Biochemist: A binder has to pay for stripping water from polar groups by giving them new partners, while covering whatever greasy surface is available. How does that problem look on this dinitrogenase iron-molybdenum cofactor protein from Anaerotignum?

The target sequence, possibly a single domain, is: MKIAIAVEQKTVSAHFGKCPEFLIADIKGGKLIQSETLLIPKHSPGSVPELLHSKKIQRILCGGMGTTAAAFFHTYGIQVITGVTGDVNQALNAFMNGTLLANGPSFCTPGSKGC

The starting minibinder, 75 residues long, is: SRYRRLAPNPEFMGEMVRLHIRFMRRFKAERGPLSDADFDRLMRRAVREVAKKYGLSPAEADLVAGLDLDDMFGQ

In silico complex, binder last:
């Protein structure tokens, strides 16, 4: 399984659409096989979802995500997990161990101010 | 005021996203990797075309295509 985590200053980014980087993790049998950092100098409409889709990403973890970005991920069949906070490595470990999800998915709706 | 009815319409967003993906895929196949300007231009084109399908005039569609989509859909 390959996942992406939105990163800002070594923590999970609260804002997918503005985050400067992603951690891409290749996970097999609950263990990290390899990882890479993707730097995102600019977010253009649909650019990051297309890039992550081309890398075969199956899930994206972030603190929050707007409805436009979520619609791209849903169209690509990429599962969005929001409400993730804290240290990136701790979030990755919690995901691999099956202990992530204390805050469940959170999507912005049109007119919502929480994203 | 007619374009404000589009913002709460999830089908408009879905159609716009699907059309933008079609444009990105076609453009990439024909011309190679997309620039940031290509993504912006193709998104504006997709918004314009779907807006016309929802009954906006060409002038209204051009206006909507110039809006920040995150502002329009509440991000």

Structural biologist: The site combines helices bearing alanine, threonine, aromatic rings and a glutamate with loops where glycine and proline leave backbone exposed. All structures and outcomes here are computed rather than measured, with effects on binding inferred from how the predicted interfaces are rated.

Biochemist: What does F39Y+L63A do to the starting design?

Structural biologist: The pair is predicted to be beneficial and becomes the best design so far. In binder helix 3, F39 lies against target S44, G46 and S47. Y39 keeps the serines, leaves G46 and hydrogen bonds to target E50. Binder position 63, in helix 4, has no lasting target contact as either residue. Because the substitutions come together, neither can take the credit.

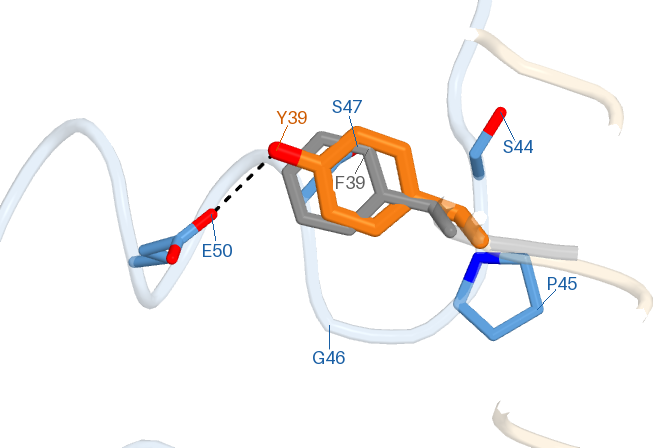
F39Y near target S44, S47 and E50, with the old side chain gray, the new one orange and target residues blue. Throughout, dashed lines are the polar contacts of just the one model drawn; the text counts only contacts that most of the models share.

Biochemist: And Q75N, at the binder's C terminus?

Structural biologist: It is predicted to be neutral and is not kept. Neither amide settles against the target from this loop position, so shortening the side chain probably has little to disturb.

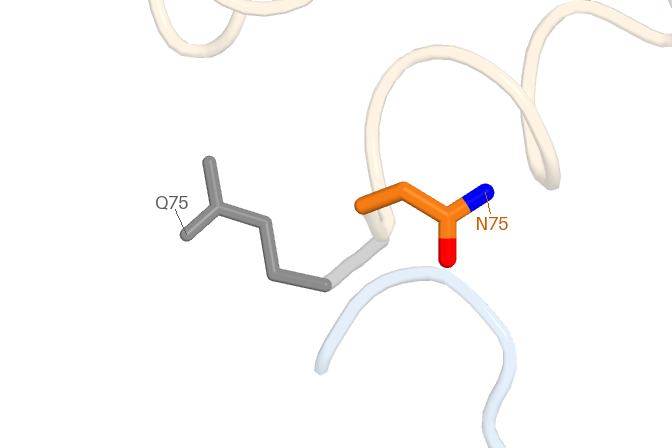
Q75N, with no target residue close enough to be drawn.

Biochemist: What about V17I in helix 2?

Structural biologist: This mutant is predicted to be deleterious, so valine stays. Both side chains touch target A71, F72 and T75. Elsewhere, binder M13 loses target T68, while binder M24 and K28 gain contact with target G46 and E50, respectively. These exchanges do not clearly explain the setback.

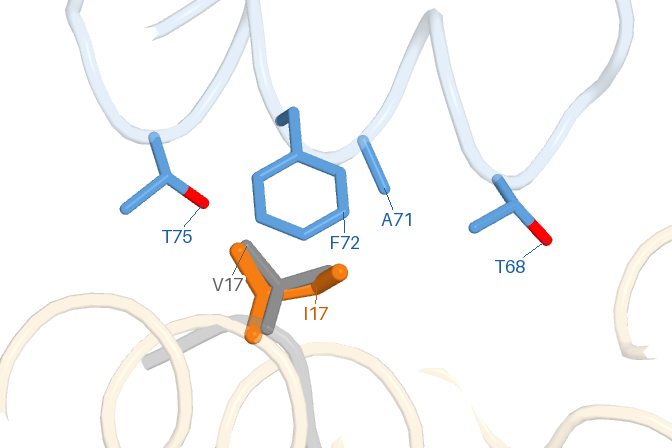
V17I beside target T68, A71, F72 and T75.

Biochemist: How does H20F+D70E fare?

Structural biologist: The combination is predicted to be harmful and is dropped. Binder H20, in helix 2, rests against target F72 and hydrogen bonds to the backbone of target P45; phenylalanine preserves only the F72 contact. In helix 4, binder D70 touches target G66 and hydrogen bonds to the T67 and T68 backbone and the T68 side chain, whereas the longer E70 finds no steady partner. Binder Y39 also loses its bond to target E50. Lost polar pairing is a plausible cause, but either substitution could be responsible.

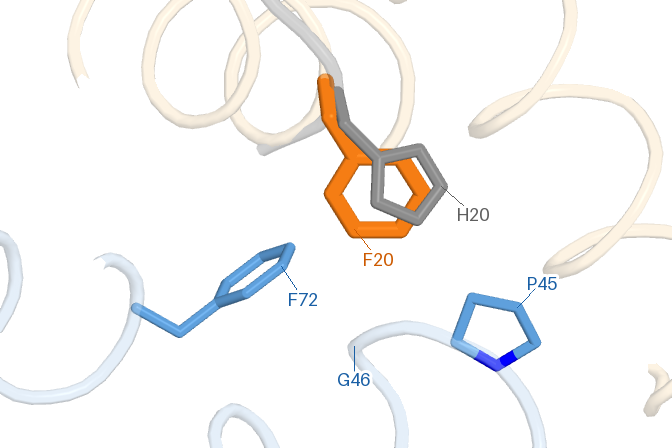
H20F with target P45, G46 and F72.

Biochemist: What happens with Y39L?

Structural biologist: The change is predicted to be harmless but brings no gain, and Y39 remains. Leucine retains target S44 while giving up S47 and the hydrogen bond to E50. The binder shifts, and its R25 replaces its K28 in a salt bridge with target E50. The tyrosine's hydrogen bond therefore seems dispensable.

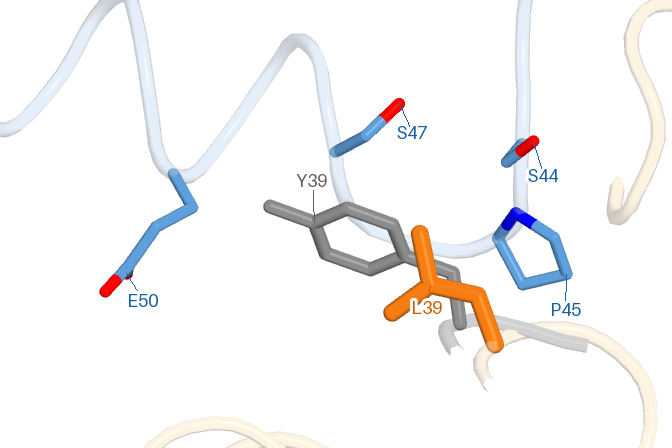
Y39L near target S44, S47 and E50.

Biochemist: And M43N, further along helix 3?

Structural biologist: That is predicted to be deleterious, so it is set aside. Binder M43 spans target P45 and F72, but asparagine reaches only P45. The pose moves, and binder H20 now touches that proline without bonding to its backbone. A short polar amide probably suits the space between these nonpolar rings poorly.

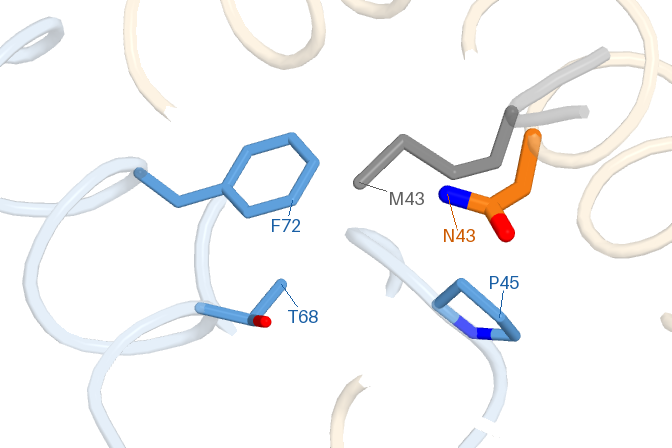
M43N with target P45, T68 and F72.

Biochemist: What comes of D68F in helix 4?

Structural biologist: It is predicted to be strongly beneficial, making this mutant the best design so far. The aspartate has no stable target contact, whereas the phenylalanine lies against target T68, whose methyl group offers nonpolar surface. The binder repositions: its L69 meets target P45, and its D71 meets target G66 and hydrogen bonds to the T67 backbone. Binder V17 loses target T75, and binder M43 loses target F72. The benefit may come as much from this reseating as from the ring itself.

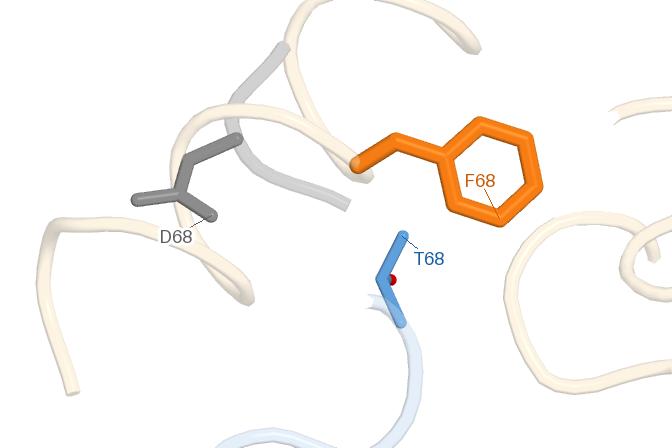
D68F beside target T68, with the old binder laid onto the new pose.

Biochemist: With F68 in the binder, what does H20Q do?

Structural biologist: This substitution is predicted to be neutral, and histidine is retained. Glutamine reproduces both the hydrogen bond to the target P45 backbone and the contact with target F72. Either side chain can offer an NH to a carbonyl, which likely makes them interchangeable here.

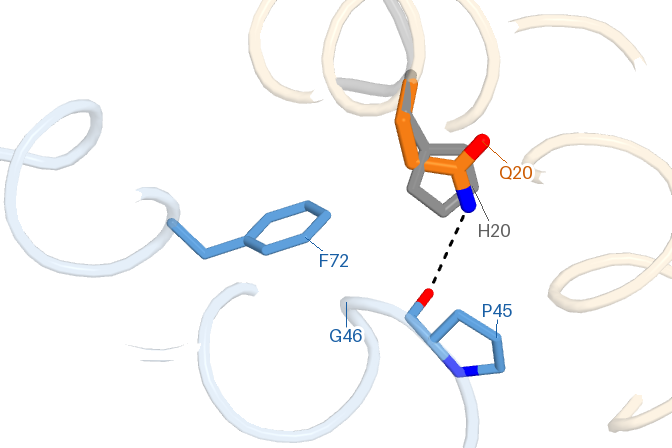
H20Q near target P45, G46 and F72.

Biochemist: How about D71I?

Structural biologist: It is predicted to be very harmful and is discarded. From helix 4, binder D71 sits against target G66 and hydrogen bonds to both backbone and side chains of target T67 and T68. A carboxylate suits such a cluster of NH and hydroxyl donors at the start of a helix, and isoleucine cannot accept hydrogen bonds. That is the likely explanation, although the mutant cannot be placed reliably on the target, so its contacts are unknown.

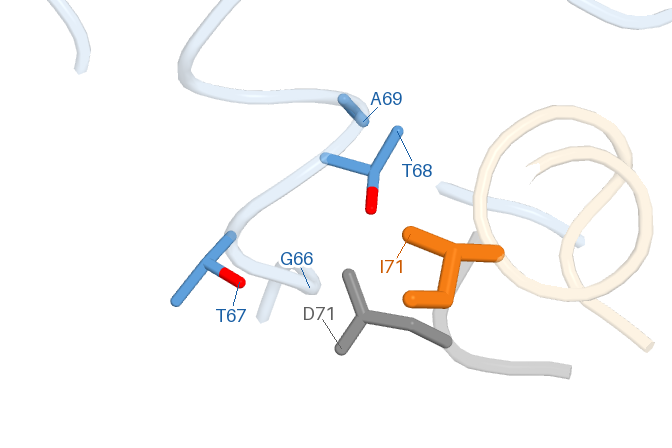
D71I with target G66, T67, T68 and A69, the mutant laid onto the earlier design's pose.

Biochemist: What is the outcome for M72R+Q75N?

Structural biologist: Together they are predicted to be deleterious, and neither is adopted. Binder M72, in helix 4, contacts target P45 and T68, while arginine keeps only P45. Binder Q75 grazes target H15 and M65, and asparagine makes no lasting contact. Binder F73 also loses target G17 and P45. A charge may unsettle this nonpolar packing, but the pair does not isolate that effect.

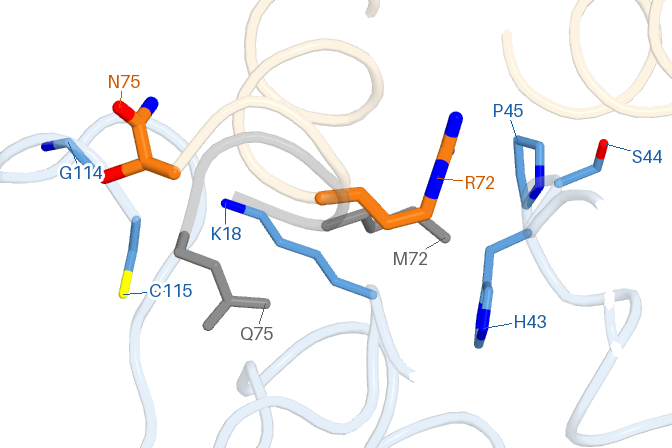
M72R+Q75N near target K18, H43, S44 and P45, with the old binder laid onto the new pose.

Biochemist: And M72T alone?

Structural biologist: It too is predicted to be harmful, so methionine stays. Threonine only brushes target T68 and misses P45, and binder F73 again loses target G17. Taken with the arginine mutant, this suggests a preference for a side chain that is both long and nonpolar.

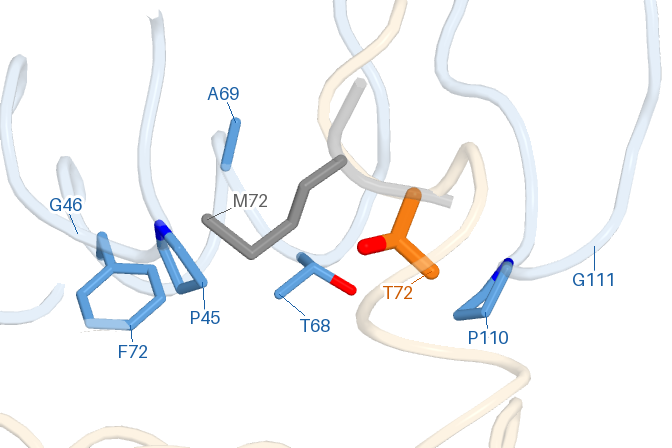
M72T among target P45, T68, A69 and F72.

Biochemist: What does the neighbouring substitution, F73L, do?

Structural biologist: Leucine is predicted to be neutral there and is not carried forward. Binder F73 covers target loop residues G17, H43, S44 and P45, while L73 holds just H43 and S44. Binder Q75, however, gains a backbone-to-backbone hydrogen bond with target F16 and a contact with target G66, which may compensate.

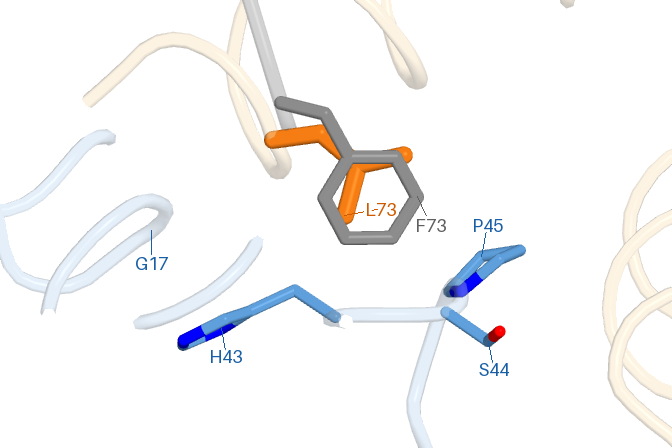
F73L against target G17, H43, S44 and P45.

Biochemist: Back in helix 3, what about D36Y?

Structural biologist: This one is predicted to be strongly deleterious and is rejected. Binder D36 lies against target K42 and hydrogen bonds to target S44. Tyrosine touches both but lacks the bond. In addition, binder M24 loses target E50, and binder F73 loses target G17. A small carboxylate probably fits beside a lysine and a serine much better than a bulky ring does.

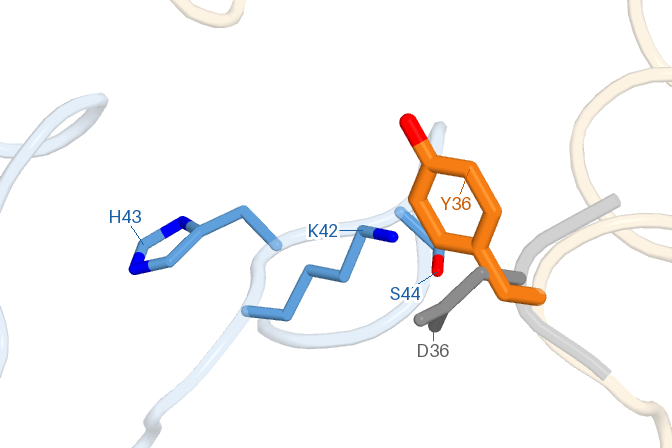
D36Y beside target K42, H43 and S44.

Biochemist: How does M24F+F73H compare with the best design so far?

Structural biologist: The pair is predicted to be very harmful, so both are left behind. In helix 2, binder M24 touches target G46 and E50, but F24 touches only E50. Of the target loop surface covered by binder F73, histidine keeps only P45. Target E50 also loses its bonds to binder K28 and Y39, pairing with R25 instead, and binder D71 slips from target G66. Poorer coverage of the loops may be the cause, though neither substitution can be singled out.

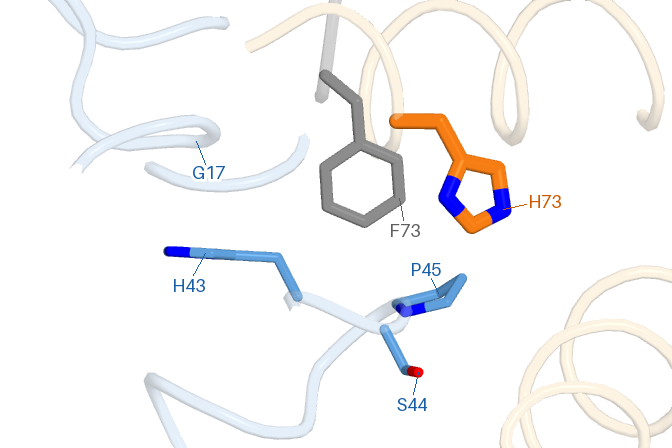
F73H with target G17, H43, S44 and P45.

Biochemist: What about I21L in helix 2?

Structural biologist: It is predicted to be deleterious, and isoleucine remains. Both isomers contact target F72, T75 and Y76, so the contacts do not explain the difference. Branching may affect how closely they fit.

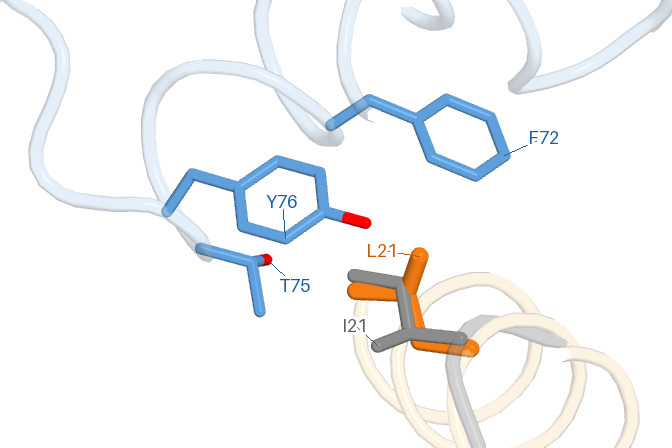
I21L against target F72, T75 and Y76.

Biochemist: And M43F?

Structural biologist: That substitution is predicted to be helpful and joins the best design so far. In the current pose, binder M43 reaches only target P45, whereas phenylalanine reaches both P45 and F72. Aromatic rings stack well against proline and other aromatics. Together with the asparagine result, this suggests that the position rewards nonpolar bulk bridging the two.

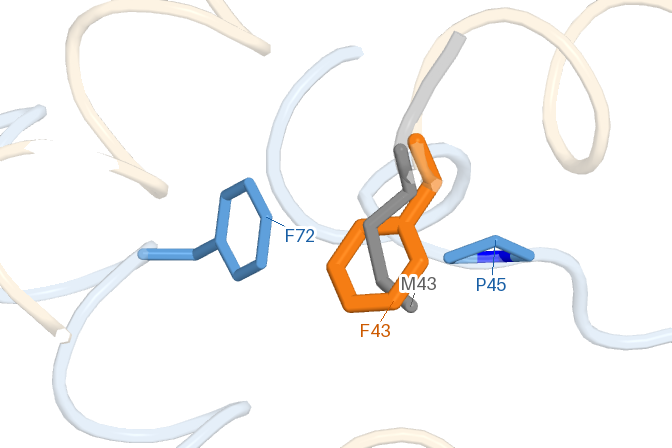
M43F with target P45 and F72.

Biochemist: What does V17I do on this background?

Structural biologist: Here it is predicted to be harmless, though without benefit, so valine is kept. Either residue meets target A71, F72 and T75, and binder M72 gains a contact with target F72. The earlier penalty apparently depends on the surrounding interface.

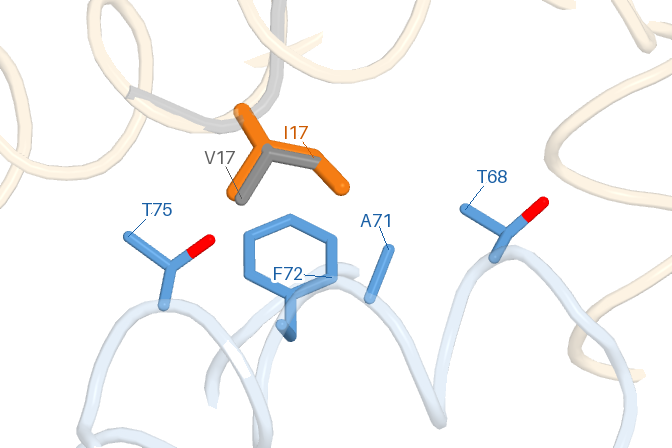
V17I near target T68, A71, F72 and T75.

Biochemist: And Y39L on the same background?

Structural biologist: Once more it is predicted to be neutral, and tyrosine stays. Leucine keeps target S44 but loses S47 and the bond to E50. Binder M24 and K28 also leave target E50, while binder R25 forms a salt bridge to it and binder M72 gains target A69. The alternative pairing may offset the losses.

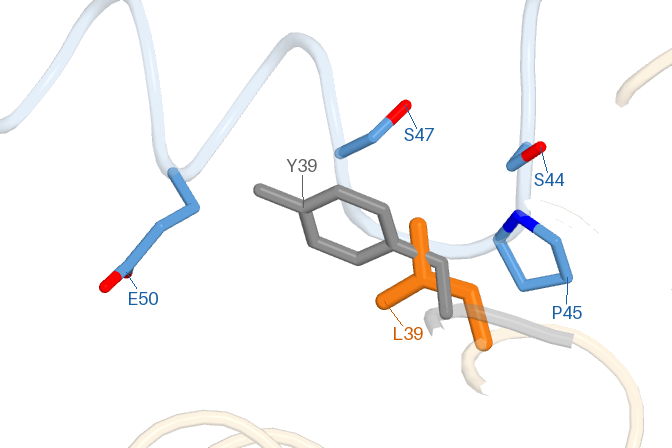
Y39L beside target S44, P45, S47 and E50.

Biochemist: Which design comes out best overall?

Structural biologist: The one carrying F39Y+M43F+L63A+D68F. It is predicted to be far better than the start, and its interface is modelled with confidence.

Its sequence is: SRYRRLAPNPEFMGEMVRLHIRFMRRFKAERGPLSDADYDRLFRRAVREVAKKYGLSPAEADAVAGLFLDDMFGQ

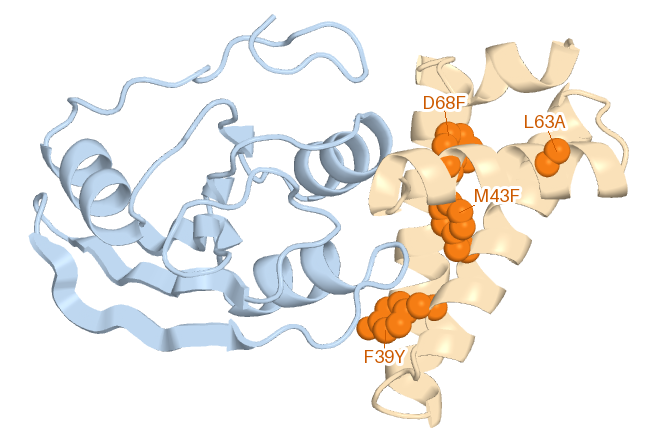
The whole final complex, with the target pale blue, the binder pale orange and side chains that differ from the start as orange spheres.

Biochemist: So what does this target want from a binder?

Structural biologist: The predictions favor nonpolar coverage around target P45, T68 and F72. Binder M13, V17 and I21 line the target helix that carries F72, with isoleucine preferred over leucine at 21. Phenylalanine at binder position 43 bridges target P45 and F72, and another at 68 covers target T68. Binder position 72 suits a long nonpolar chain, and 73 accepts phenylalanine or leucine against the loops.

They also favor well-placed polar partners: binder D71 for target T67 and T68, binder D36 for target S44, and histidine or glutamine at binder position 20 for the target P45 backbone. Target E50 can pair with binder K28 or R25, and binder position 39 tolerates tyrosine or leucine. Above all, the predictions argue against replacing binder D36 or D71 with bulky, largely nonpolar residues, and they also disfavor short polar side chains at binder positions 43 and 72.